Q: A leucine on one of the target's helices has several binder side chains gathered around it. What are these two proteins?

A: The target is bacterial restriction endonuclease subunit R, possibly just one domain, and the binder is a 67-residue miniprotein. All structures and binding changes here are computed, not measured.

Q: The target reads: MNLADILKDSNYKLSQFTAAEIEQLEQSITLKATKSGEVPYIVCLVRQKAIKLTPEEAIRQLYLQALNKRLHYPLSRIEVEYGVNFGREVKRADIVVMDKDRPNTVYMLVELKKPKLKDGKDQLRSYCNATGAPNY

The starting binder, our first template, reads: QRLMEIKEIEVAPIPNRPDRAVAKLVISAPGDDDEDNYVPIYLYMSKEDAEKALKDREIAYEYLEKQ

How do they meet?

A: That leucine is target L124, touched by binder A12, V22, K24 and Y42. The binder's third strand pairs with the target's strand at Y107 and L109. Each variant is compared with the template, the best design so far.

Q: Is weaker binding predicted with binder mutations P15N and N37H?

A: Yes, it is predicted to be far weaker, with no reliable pose. Both sit in loops. P15 only grazes target C128 and N129, while N37 touches K13 and hydrogen-bonds to S15 and Q16. Histidine may fit that spot poorly, or losing proline may loosen its loop.

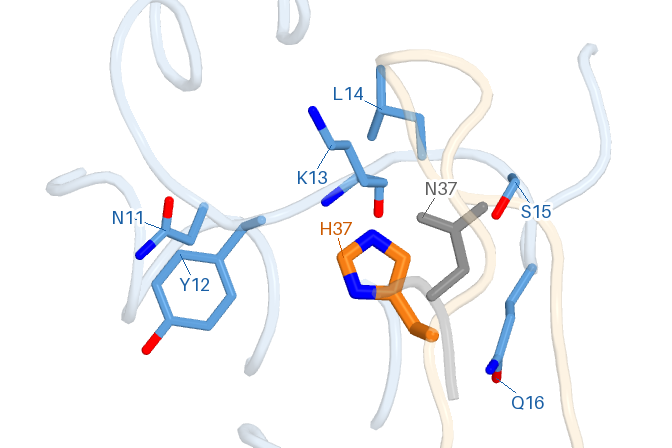
N37H near target K13, S15 and Q16, laid onto the template's pose, with the old side chain gray, the new one orange and target residues blue. Each close-up shows one of several predicted models, with close polar atoms joined by dashes; only those that persist from model to model count as bonds in the text.

Q: Which way do E8R and K24R shift the predicted affinity?

A: Sharply downward, by prediction, and the pose becomes uncertain. E8, on the first strand, has no steady target contact. K24, on the second, rests on target L124, where arginine's broad head might pack poorly, but either mutation could be responsible.

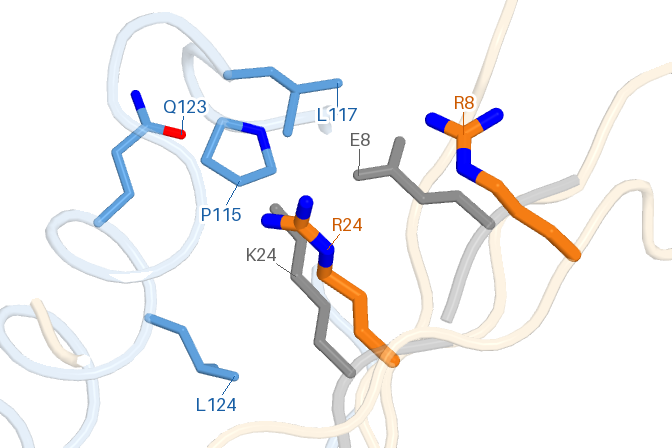
E8R and K24R laid onto the template's pose, with target P115, L117, Q123 and L124.

Q: Is E8L alone expected to cost any binding?

A: Yes, a loss is predicted. Neither glutamate nor leucine steadily touches the target, and binder Q67 even gains contact with target Y107, so the contacts don't explain it.

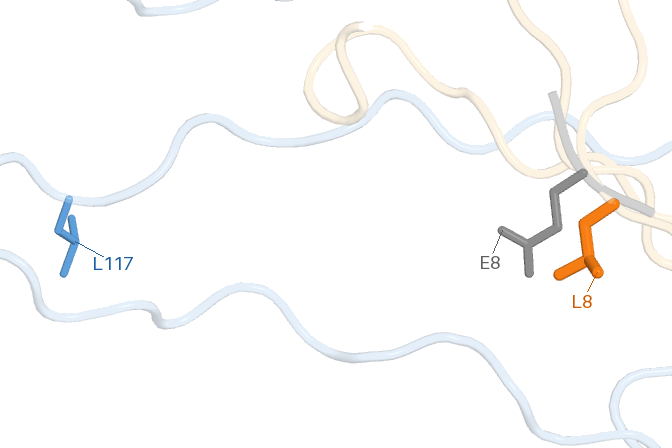
E8L with target L117.

Q: Is the variant with I27V and V39W predicted to bind less or more avidly?

A: More avidly, as modelled, so it becomes the template. Second-strand position 27 stays off the interface. On the third strand, V39 touches target Y63, and tryptophan also reaches V110, plausibly burying more nonpolar surface. The pose shifts too: binder D36 gains a backbone hydrogen bond to K113, while L3 leaves R70 and D32 loses its bond to S15. Neither mutation can take sole credit.

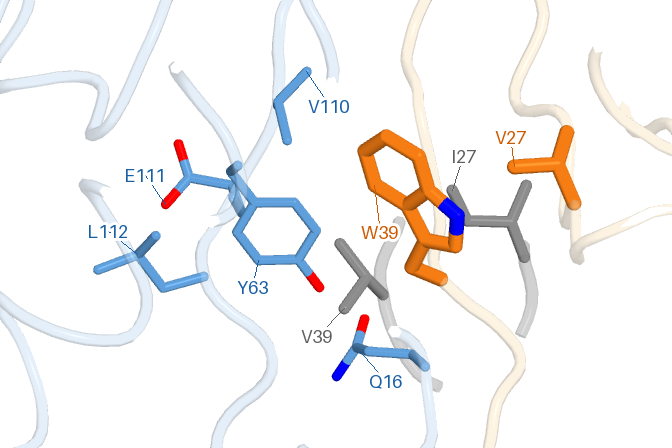
V39W and I27V, with target Q16, Y63 and V110.

Q: Are W39T and P40Y an improvement?

A: Yes, a predicted improvement, and both are carried forward. Threonine gives up target V110 but still packs against Y63, and hydrogen-bonds to it and Q16. P40 only brushes V110 and E111, whereas Y40 forms a backbone-to-backbone hydrogen bond with E111. Proline has no amide hydrogen, so replacing it probably lets the strand pairing extend, though either mutation may contribute.

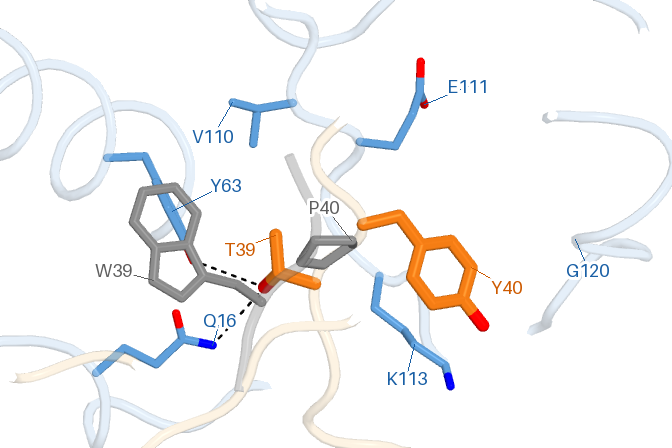
W39T and P40Y, with target Q16, Y63, V110 and E111.

Q: Is the Y44I variant expected to bind less well than this template?

A: Yes, weaker binding is predicted. On the third strand, Y44 packs against target V106 and T131 and hydrogen-bonds to the backbone of Y127. Isoleucine keeps V106 and the backbone pairing with Y107, which it also packs against, but loses T131 and the Y127 bond. Tyrosine's reach and hydroxyl seem to matter.

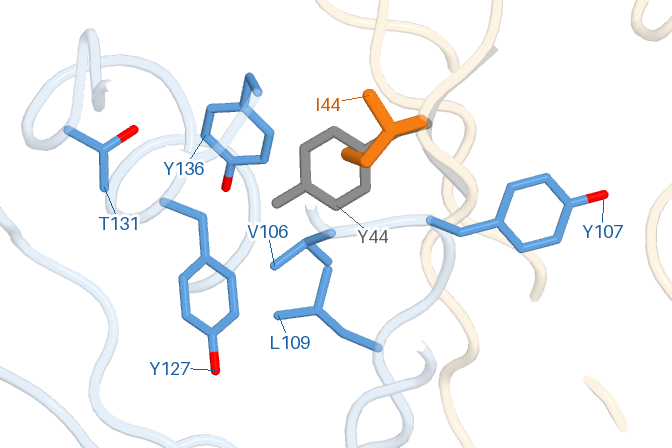
Y44I with target V106, Y107, Y127 and T131.

Q: Predict the direction when E35M accompanies Y44I.

A: Downward; the computed affinity drops. Loop residue E35 has no steady contact, while M35 makes a backbone hydrogen bond to target K113, and binder D34 gains a salt bridge with K13. I44 now also touches L109 and Y136. These gains apparently cannot replace the tyrosine's bond to Y127.

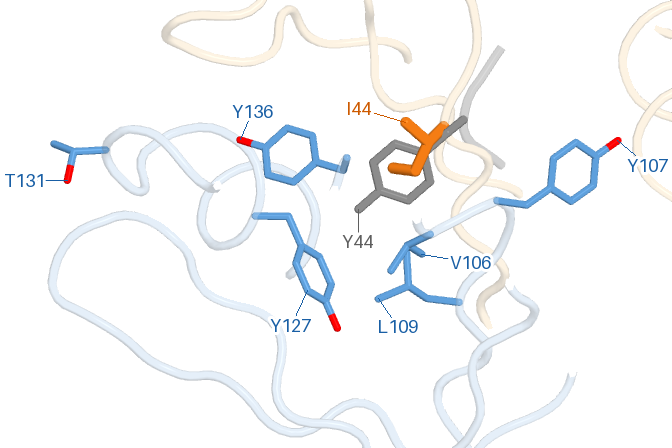
Y44I with target V106, L109, Y127 and Y136.

Q: Do E10I and K24I cost us anything?

A: No, predicted binding holds, and the template stays. Both original strand residues lie against target L124. I24 keeps that contact, I10 barely does, and binder A12 loses it while Y40 picks it up. Packing seems merely redistributed, and lysine's charge appears dispensable in this combination.

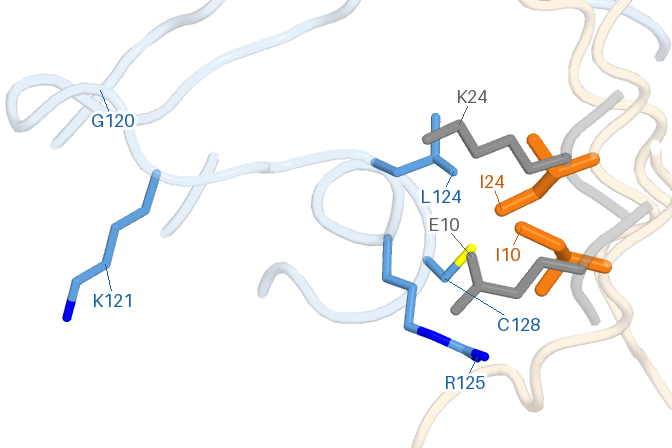
K24I and E10I, with target K121, L124 and C128.

Q: With A29V and Y42K, is the modelled binding less or more avid?

A: Far less avid, by prediction, with no dependable pose. Loop residue A29 sits against target S15 and Q16, where valine might crowd. Y42 pairs with the backbone of L109 and packs among L109, Q123, L124 and Y127. Putting a charge into that largely nonpolar groove is the likelier culprit, though it isn't tested alone.

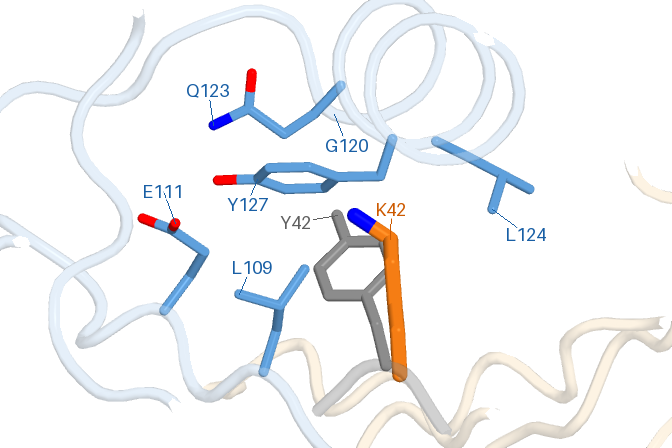
Y42K laid onto the template's pose, with target L109, Q123, L124 and Y127.

Q: Is the variant with Y38Q and Y42P an improvement?

A: No, it is predicted to be a large step backward, and its placement is uncertain. Loop residue Y38 hardly touches target K113. Proline at 42 removes both the ring and the amide hydrogen available for pairing with L109, which probably matters more.

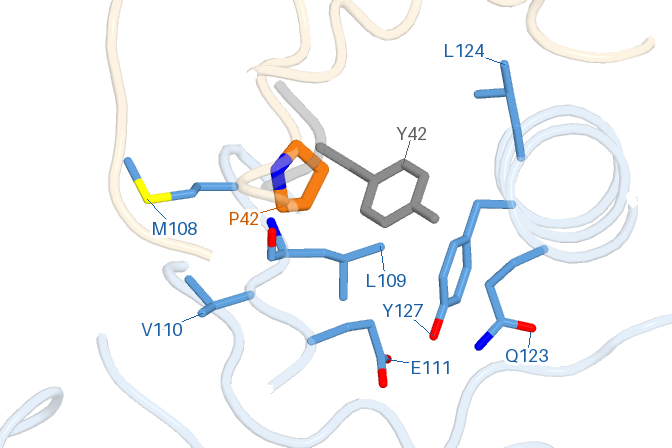
Y42P laid onto the template's pose, with target L109, L124 and Y127.

Q: Is weaker binding expected from I41L with Q67V?

A: Yes, weaker binding is expected. On the third strand, I41 covers target M108 and V110, but leucine keeps only V110. Terminal Q67 skims H72, Y73, R77 and K100, while valine packs on H72. Isoleucine's branching may suit the strand better, although the two effects aren't separated.

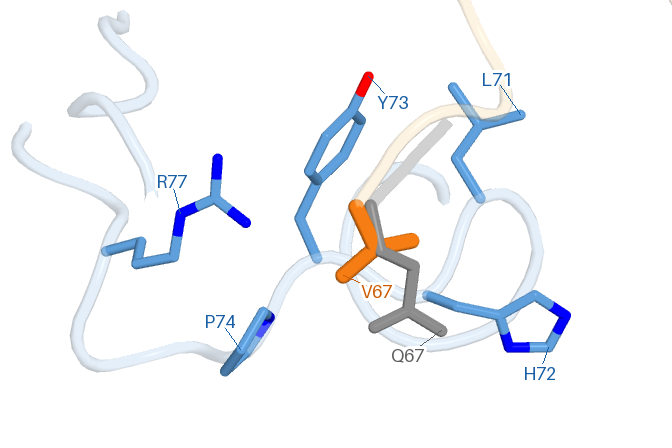
Q67V with target H72, Y73 and R77.

Q: Where do A12I and E35Y move the computed affinity?

A: In neither direction, by prediction, so neither is kept. First-strand A12 rests on target L124, whereas isoleucine only brushes C128. Binder E10 and K24 also lose L124, and V22 loses C128. Y35 adds a backbone hydrogen bond to K113 that E35 lacks, perhaps offsetting the lost packing.

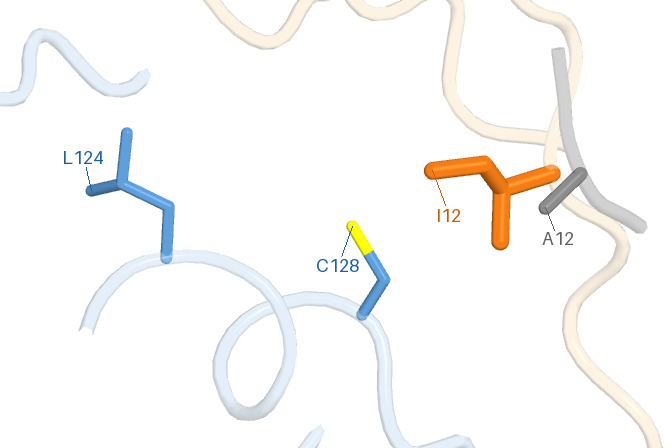
A12I with target L124 and C128.

Q: Is there a cost to E35R with L43Y?

A: Yes, a heavy predicted loss, with no trustworthy pose. Third-strand L43 packs against target M108, where tyrosine may be too bulky. E35 has no steady contact, but arginine there could be repelled by target lysines such as K113. The cause remains open.

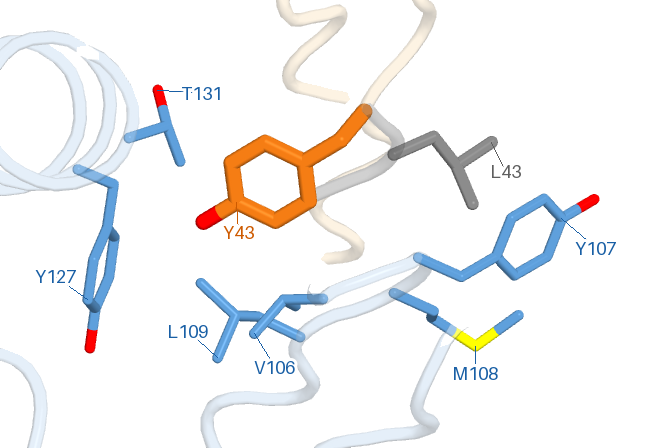
L43Y laid onto the template's pose, with target Y107, M108 and L109.

Q: Is the I41P variant predicted to bind less or more avidly?

A: Far less avidly, as computed, and no convincing complex emerges. Proline probably gives up isoleucine's cover of target M108 and V110 and distorts the strand between Y40 and Y42, both of which pair with the target's backbone.

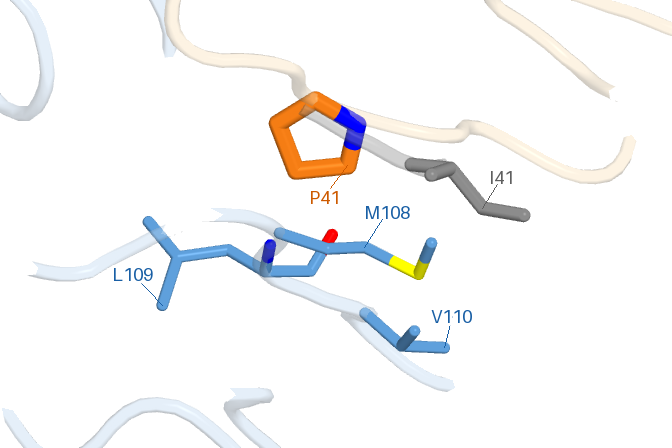
I41P laid onto the template's pose, with target M108, L109 and V110.

Q: Is Y63F, in the binder's second helix, an improvement?

A: Yes, a predicted improvement, and it becomes the template. Phenylalanine keeps the backbone hydrogen bonds to target Y73 and Y107 but loses tyrosine's packing on Y107, while binder Y40 gains contact with K113. The hydroxyl seems unnecessary, though the contacts don't clearly explain the gain.

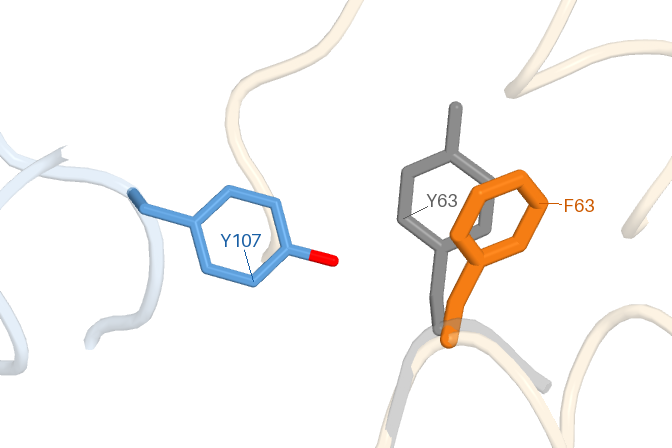
Binder Y63F with target Y107.

Q: Is weaker binding predicted with N37Q and K66R?

A: Yes, the modelled binding is weaker. Q37 keeps asparagine's contacts with target K13 and Q16 and adds hydrogen bonds to the backbone of N11 and K13. But K66, in the tail, pairs with L71's backbone and packs on H72 and Y73, while arginine makes only a backbone bond to Y73. Binder Y40 also loses K113 and P115, and Q67 loses R77. These losses plausibly outweigh the gains.

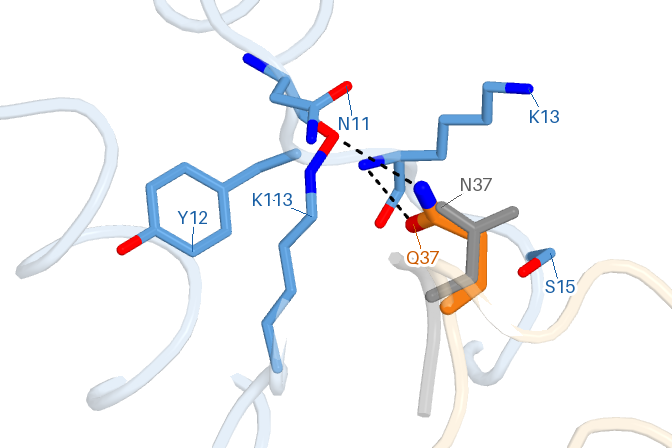
N37Q with target N11, K13 and S15.

Q: Which design is best overall?

A: The one carrying I27V, V39T, P40Y and Y63F. Its modelled interface is confident, and it is predicted to bind far better than the start. It reads: QRLMEIKEIEVAPIPNRPDRAVAKLVVSAPGDDDEDNYTYIYLYMSKEDAEKALKDREIAYEFLEKQ

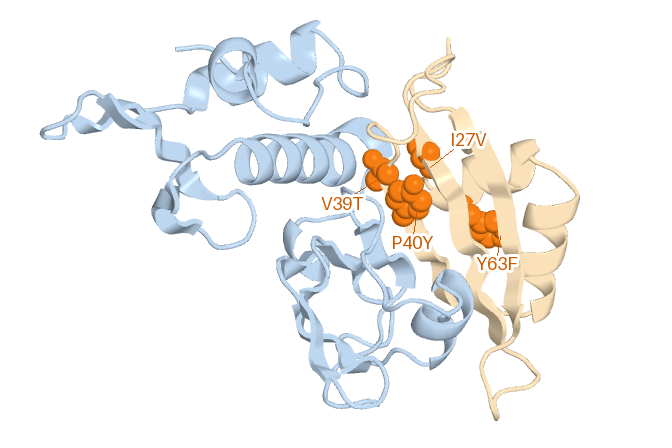
The final complex, with the target pale blue, the binder pale orange and side chains that differ from the start as orange spheres.

Q: What does this target want from a binder?

A: The predictions favor an unbroken strand whose positions 40, 42 and 44 pair with target E111, L109 and Y107. Along it, they favor threonine at 39 for hydrogen bonds to target Q16 and Y63, tyrosine at 40, and isoleucine at 41 and leucine at 43 over M108. They also favor tyrosine at 42 against L124 and Y127, and tyrosine at 44 to reach Y127's backbone.

Around that strand, phenylalanine is preferred at binder 63, with N37 and K66 retained. Extra hydrophobic bulk at 10, 12 and 24 brings no predicted gain in the combinations tried. The predictions argue against proline within the pairing strand, isoleucine at 44 and replacing E8, and, less certainly because other mutations come along, against a charge at 42 or a large ring at 43.